User: The target is N(4)-acetylcytidine amidohydrolase.

Target sequence: MQPNDITFFQRFQNDILAGRKTITIRDASESHFKAGDVLRVGRFEDDGYFCTIEVTGTSTVTLDTLNEKHAQQENMSLDELKRVIAEIYPNQTQFYVIDFKCL

Starting minibinder sequence: GRMSRRAVRRLRRAIAPLFERKMRRRPGYELKRARFLSLTDEQFERILQVGLRLGLTPVDAPFFFFFF

Predicted structure:
Amino acid sequence: MQPNDITFFQRFQNDILAGRKTITIRDASESHFKAGDVLRVGRFEDDGYFCTIEVTGTSTVTLDTLNEKHAQQENMSLDELKRVIAEIYPNQTQFYVIDFKCL
Amino acid sequence: GRMSRRAVRRLRRAIAPLFERKMRRRPGYELKRARFLSLTDEQFERILQVGLRLGLTPVDAPFFFFFF
């Protein structure tokens, strides 16, 4: 059985499958993906495969350059998204946006 | 609901062996492990509270740190 290449919480599964979620925001530990990569996607909760995605682009962002598109994709207000990231990553200034499509 | 410091430390000890099982094969494991181990109890509690607020179970909530 092939291992999964990237993980999401189950709460995002339906959004990914429906095409409502097409980005993820990661720290430097997952900064190696490139456009064209084809990734097996698993749920964090049970490691169950649920879809395959193609990376369509990558970029960087800071708390100051996060915008309403990022927030909508995470089902949060922009203020809440910024607050959550700052709480989780109090000492980091740069994050990696991975754009993708469900295959 | 704030957890006591004793309860936070107990939860961290219970999660520590699960971290390797849940995370070992995932991309960036060594960096993720280093960051997880460097958290203060206060930082851990804040991350836990974010995950709980977003509907995760107590066992999964500390891992919100890595996946959104």

Expert: All structures and effects on binding described here are computed predictions, not laboratory measurements.

User: What's the effect of the binder substitution P27R on binding?

Expert: Neutral, as predicted. The loop proline only grazes the target around S29 and H32, while arginine reaches target H32, lying against it and forming a hydrogen bond. That added contact brings no clear gain, so the starting design remains the parent sequence.

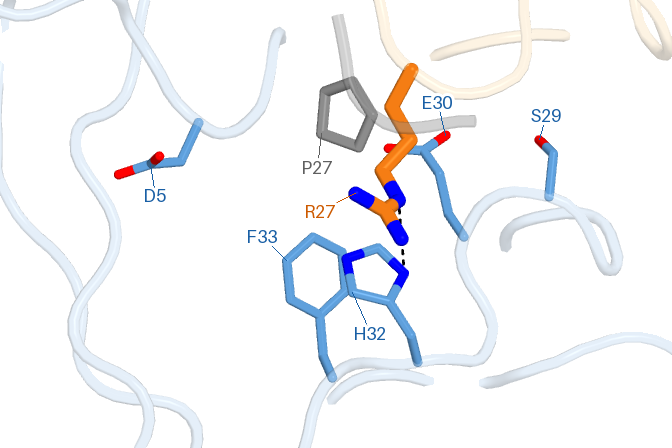
P27R near target D5, S29, E30 and H32, with the old side chain gray, the new one orange and target residues blue. Only one of the repeated predictions is pictured each time, with dashes for its possible hydrogen bonds; some don't hold up in repeat predictions, and the text doesn't count them.

User: Does L56M weaken the interaction with the target?

Expert: No, the modelled interaction is essentially unaffected. Leucine and methionine both rest against target F9 from this loop, suggesting that either aliphatic side chain can cover the ring. The parent sequence keeps L56.

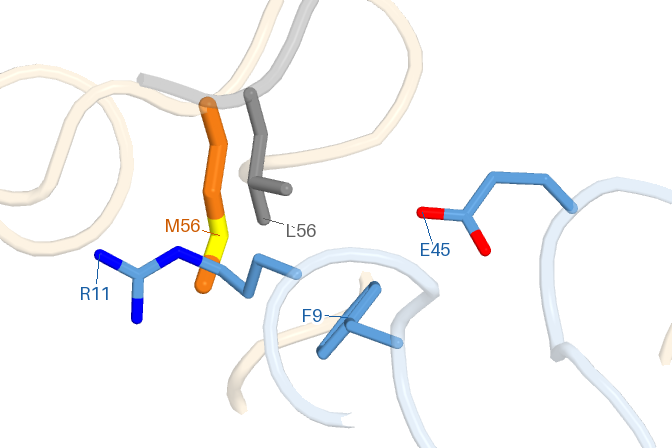
L56M with target F9, R11 and E45.

User: Tell me whether R35H affects how the binder binds.

Expert: It doesn't appear to in the prediction. Arginine, in helix 2, just brushes target Y89 and Q92. Histidine settles against Y89 and hydrogen-bonds to the backbone of target I88, but the closer fit gives no evident advantage, and R35 stays.

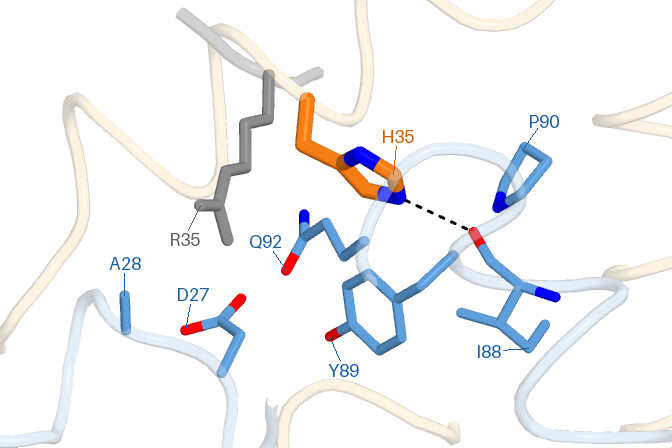
R35H with target D27, I88, Y89 and Q92.

User: If we introduce L31Q, should we expect the binder to improve?

Expert: No, expect no meaningful change. Glutamine keeps leucine's contact from helix 2 with target S29 and adds a hydrogen bond to its backbone. Elsewhere, binder R53 loses its salt bridge to target E87, which may offset that bond. The substitution is not kept.

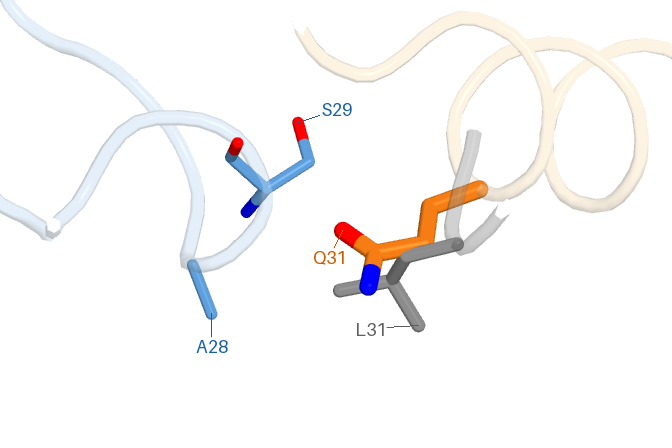
L31Q beside target A28 and S29.

User: Is the design with F68N a worse binder than the parent sequence?

Expert: No, it is predicted to bind about the same. The binder's terminal phenylalanine sits among target F12, I25, I85 and Y89, with backbone hydrogen bonds to target K21 and T24. Asparagine retains the F12 contact and the T24 bond, and hydrogen-bonds to target E74. That polar link may make up for the lost hydrophobic contact. F68 stays.

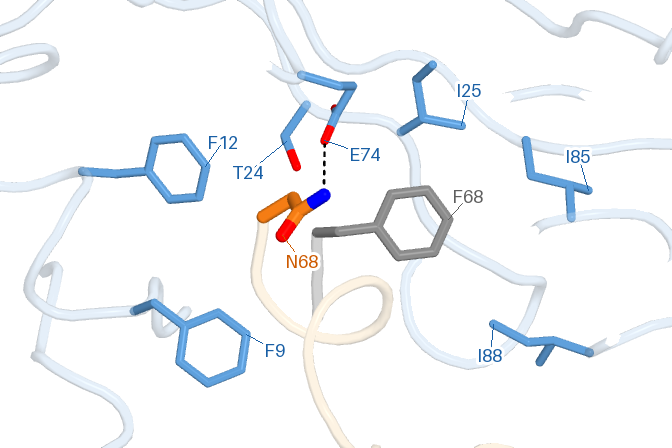
F68N among target F12, T24, I25, E74 and I85.

User: Can F64I be regarded as beneficial for engaging the target?

Expert: Yes, and the predicted benefit is large. Phenylalanine in helix 4 touches target F9, V84 and I88, whereas isoleucine keeps only F9. Elsewhere, binder R35 gains a hydrogen bond to target Q92. The smaller side chain may let the binder seat more comfortably, though the contacts alone don't explain so large a gain. This design becomes the parent sequence.

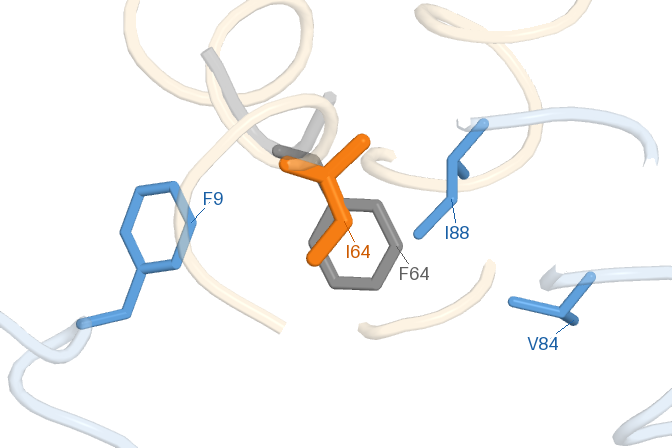
F64I with target F9, V84 and I88.

User: What's the effect of F65M on binding?

Expert: Positive, by the prediction. Phenylalanine in helix 4 presses against target I88, while methionine only skims I88 and Y89. Binder R35 now reaches the backbone of target I88 and lies against Y89, so removing the ring may make room for it. F65M joins F64I in the parent sequence.

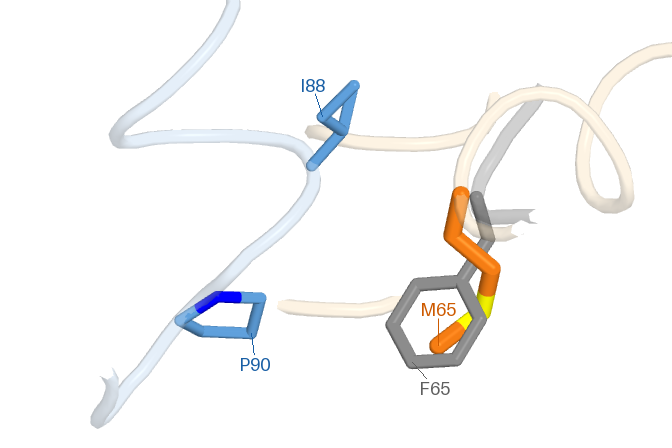
F65M near target I88 and P90.

User: Does L48Y weaken the interaction?

Expert: No, the interaction is predicted to tighten. Neither leucine nor tyrosine at this helix 3 position makes lasting contact with the target, and binder K32 loses its salt bridge to target E30. The contacts don't explain the gain, although an effect on the binder's own fold is possible. L48Y is carried forward.

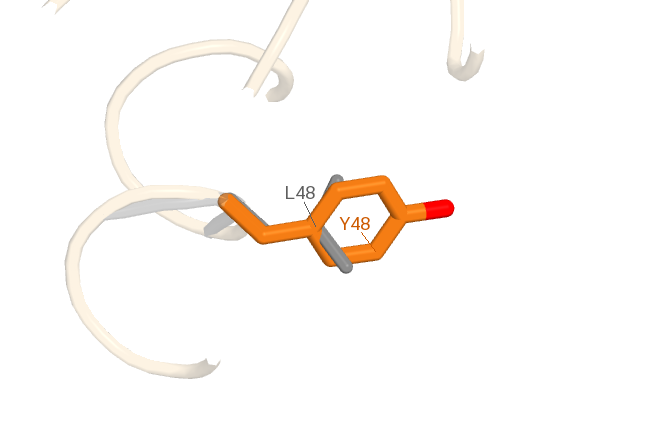
L48Y, with no target residue close enough to be drawn.

User: Tell me whether L39M affects binding.

Expert: It doesn't appear to, as modelled. Both side chains lean on target P90 from a binder loop, and the proline ring seems to accept either hydrophobic partner. The parent sequence keeps L39.

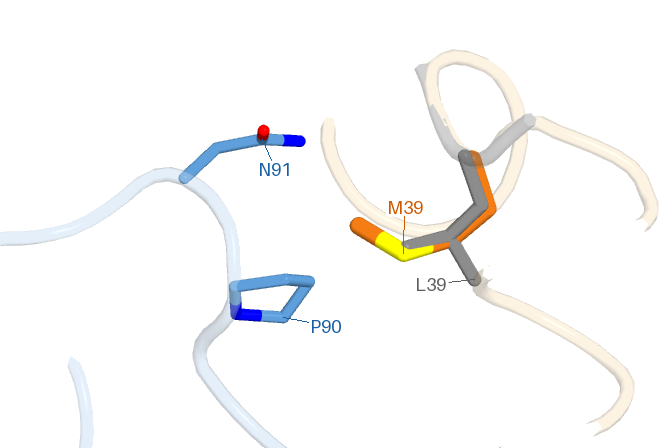
L39M beside target P90 and N91.

User: If we introduce I64F now, should we expect an improvement?

Expert: No, expect a decline. Isoleucine in helix 4 now touches target F9 and F12. The restored phenylalanine keeps both and adds target V84 and I88, but neighbouring binder F63 loses its hold on F9. As in the earlier comparison, the ring touches more yet fares worse, perhaps because its bulk shifts the helix. I64 stays.

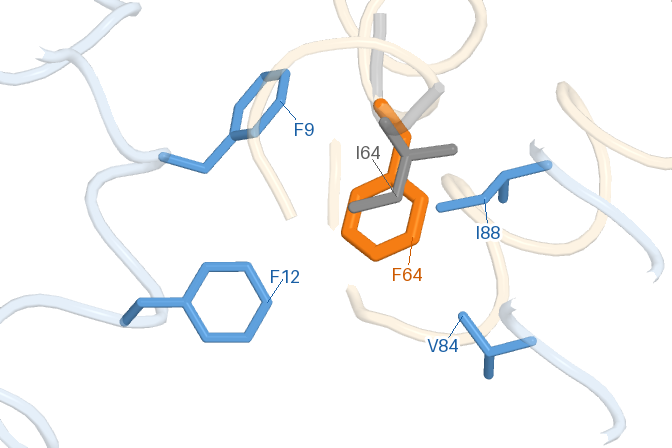
I64F among target F9, F12, V84 and I88.

User: Is the binder worse after D60V than the parent sequence is?

Expert: No, its computed binding is about the same. Aspartate in helix 4 lies against target F44, close to the like charge of target E45. Valine removes that charge and contacts both F9 and F44 on the target. Since this brings no clear gain, the repulsion is probably mild. D60 is retained.

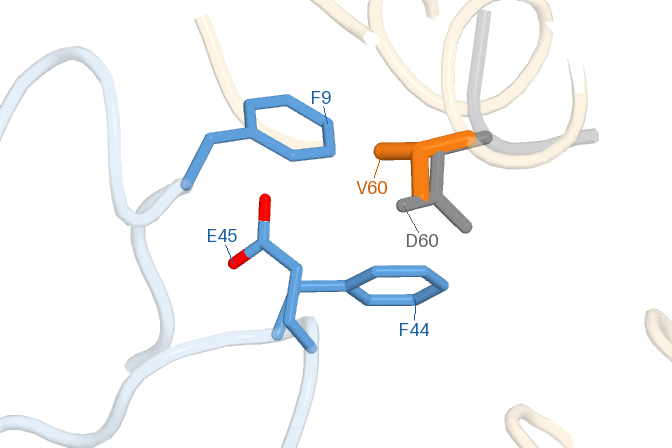
D60V with target F9, F44 and E45.

User: Can D60N be regarded as beneficial?

Expert: No, it is predicted to be inconsequential. Asparagine keeps aspartate's approximate shape and its contact with target F44 while dropping the charge. This again suggests that sitting near target E45 costs little, and the parent sequence is unchanged.

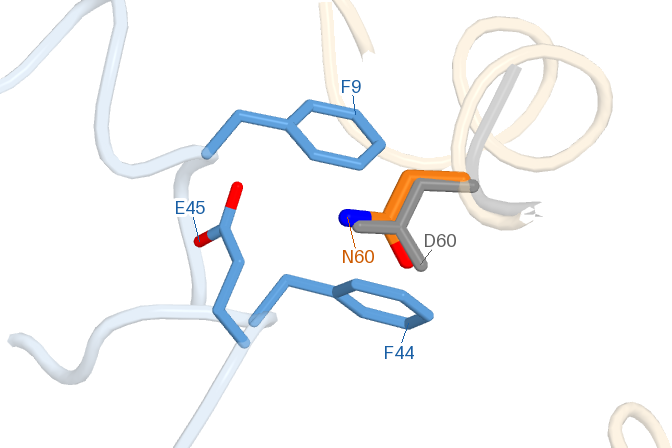
D60N with target F9, F44 and E45.

User: How does F68A affect binding?

Expert: Negatively, in the prediction. In the current parent sequence, F68 fills a pocket lined by target F12, E74, M76, L81, V84, I85 and I88. Alanine retains only the backbone hydrogen bond to target K21. Asparagine is tolerated in the starting design, so the likely problem is that alanine can neither fill the pocket nor bond to E74. F68 stays.

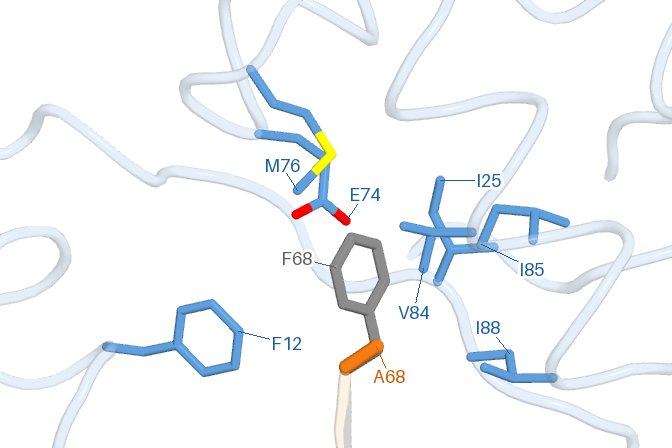
F68A among target F12, E74, M76, V84, I85 and I88.

User: Does L56F weaken the interaction with the target?

Expert: Yes, it weakens the modelled interaction. Phenylalanine keeps this loop's contact with target F9 and adds target R11, but binder F63, D60 and V50 lose contact with target F9, F44 and I88, respectively. With flexible methionine tolerated here, the rigid ring may be nudging its neighbours out of place. L56 is retained.

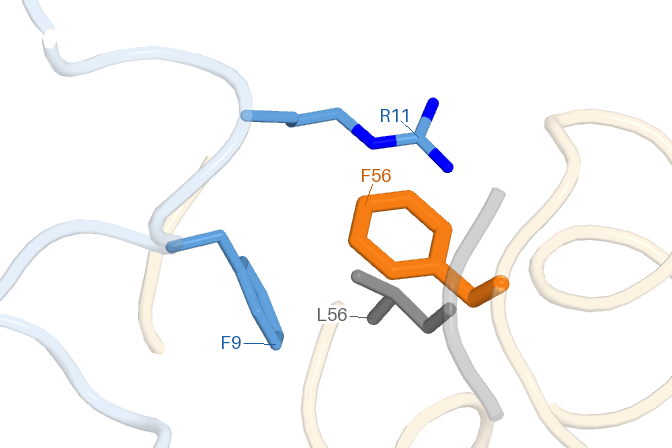
L56F beside target F9 and R11.

User: Tell me whether K22R changes how the binder binds.

Expert: It doesn't seem to change predicted binding. Lysine and arginine both lie against target F44 from helix 1, and their long, positively charged side chains appear interchangeable here. The parent sequence keeps K22.

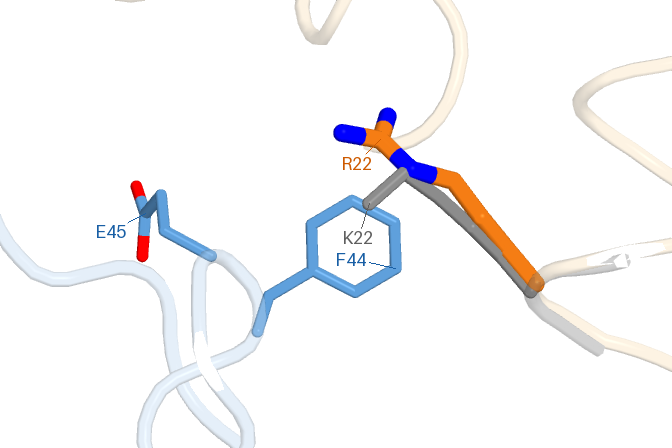
K22R near target F44 and E45.

User: Should we expect R26H to improve the binder?

Expert: No, expect much the same binding. The binder's loop arginine hydrogen-bonds to target T7 and forms a salt bridge with target D47. Histidine simply rests on T7, but binder R25 takes over the bridge to D47, which may cushion the loss. The substitution is not carried forward.

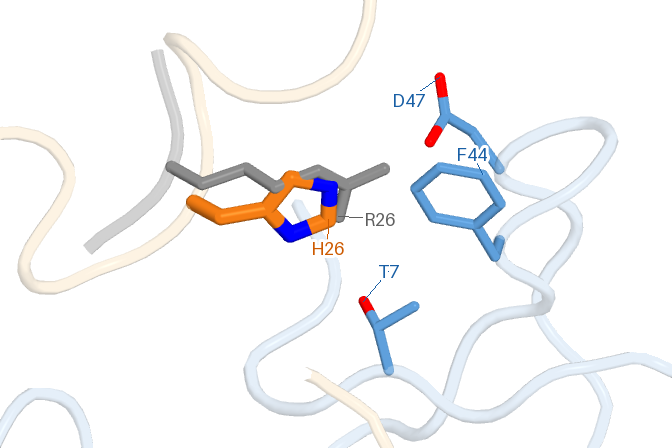
R26H with target T7, F44 and D47.

User: Is the design with R46V a worse binder than the parent sequence?

Expert: No, it is expected to bind about as well. Arginine in helix 3 has no persistent target contact. Valine touches target E87, while binder V50 loses contact with target V84, possibly an even trade. R46 stays.

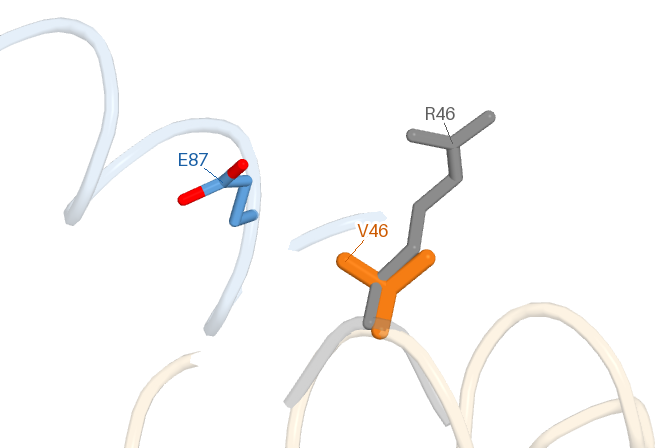
R46V beside target E87.

User: Can F67Y be regarded as beneficial for engaging the target?

Expert: No, the prediction makes it inconsequential. Either ring at this loop position nestles against target T7, F9 and F44. Tyrosine's hydroxyl gains no hydrogen bond to the target, so the shared aromatic ring probably does the work. F67 is retained.

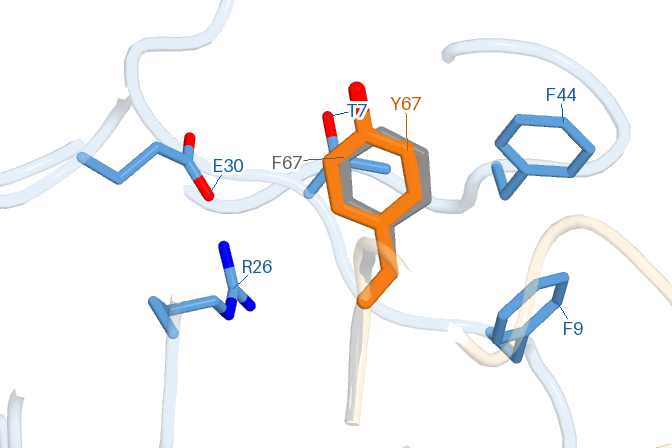
F67Y among target T7, F9, R26, E30 and F44.

User: What's the effect of L54K on binding?

Expert: Negative, as computed. Both residues make a backbone hydrogen bond from helix 3 to target R11. With lysine, however, binder V50 and I64 lose contact with target V84 and F12, respectively, and binder Q43 loses its hydrogen bond to target N91. A positive charge near R11 and this hydrophobic patch may unsettle the fit. L54 stays.

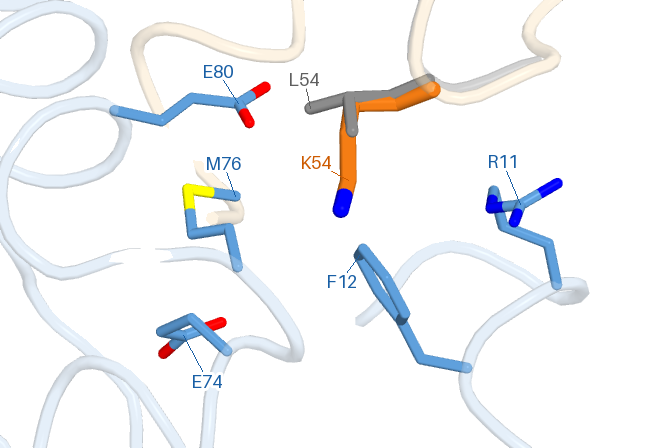
L54K with target R11, F12, E74, M76 and E80.

User: Which design is best overall?

Expert: The one carrying L48Y, F64I and F65M. It is predicted to bind far better than the starting design, and its interface is modelled with confidence.

Final sequence: GRMSRRAVRRLRRAIAPLFERKMRRRPGYELKRARFLSLTDEQFERIYQVGLRLGLTPVDAPFIMFFF

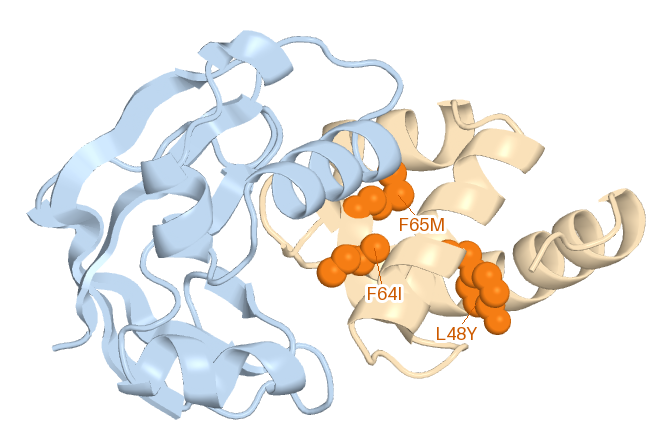
The whole final complex, with the target pale blue, the binder pale orange and the side chains from L48Y, F64I and F65M as orange spheres.

User: What does this target want from a binder?

Expert: The predictions favor a hydrophobic interface with carefully sized side chains. Binder L56, F63, I64 and F67 gather around target F9, with F63 and F67 also covering target F44, while binder I47 and V50 meet target I88. Binder F68 fills the pocket beside target F12 and I85. Asparagine, bonding to target E74, can replace it in the starting design.

On the binder, the predictions favor isoleucine at 64, methionine at 65 and tyrosine at 48, though the last has no evident explanation at the interface. Position 56 accepts leucine or methionine, and 67 accepts phenylalanine or tyrosine. Binder R26, R35 and R53 form salt bridges with target D47, D27 and E87, but histidine serves about as well at 26 or 35, and the substitutions at 22, 27, 31, 39, 46 and 60 change little.

The choices to avoid are phenylalanine at 56, 64 or 65, alanine at 68 and lysine in place of leucine at 54. Against this target, a side chain that touches more does not necessarily improve predicted binding, and it seems to matter as much that its neighbours stay well seated.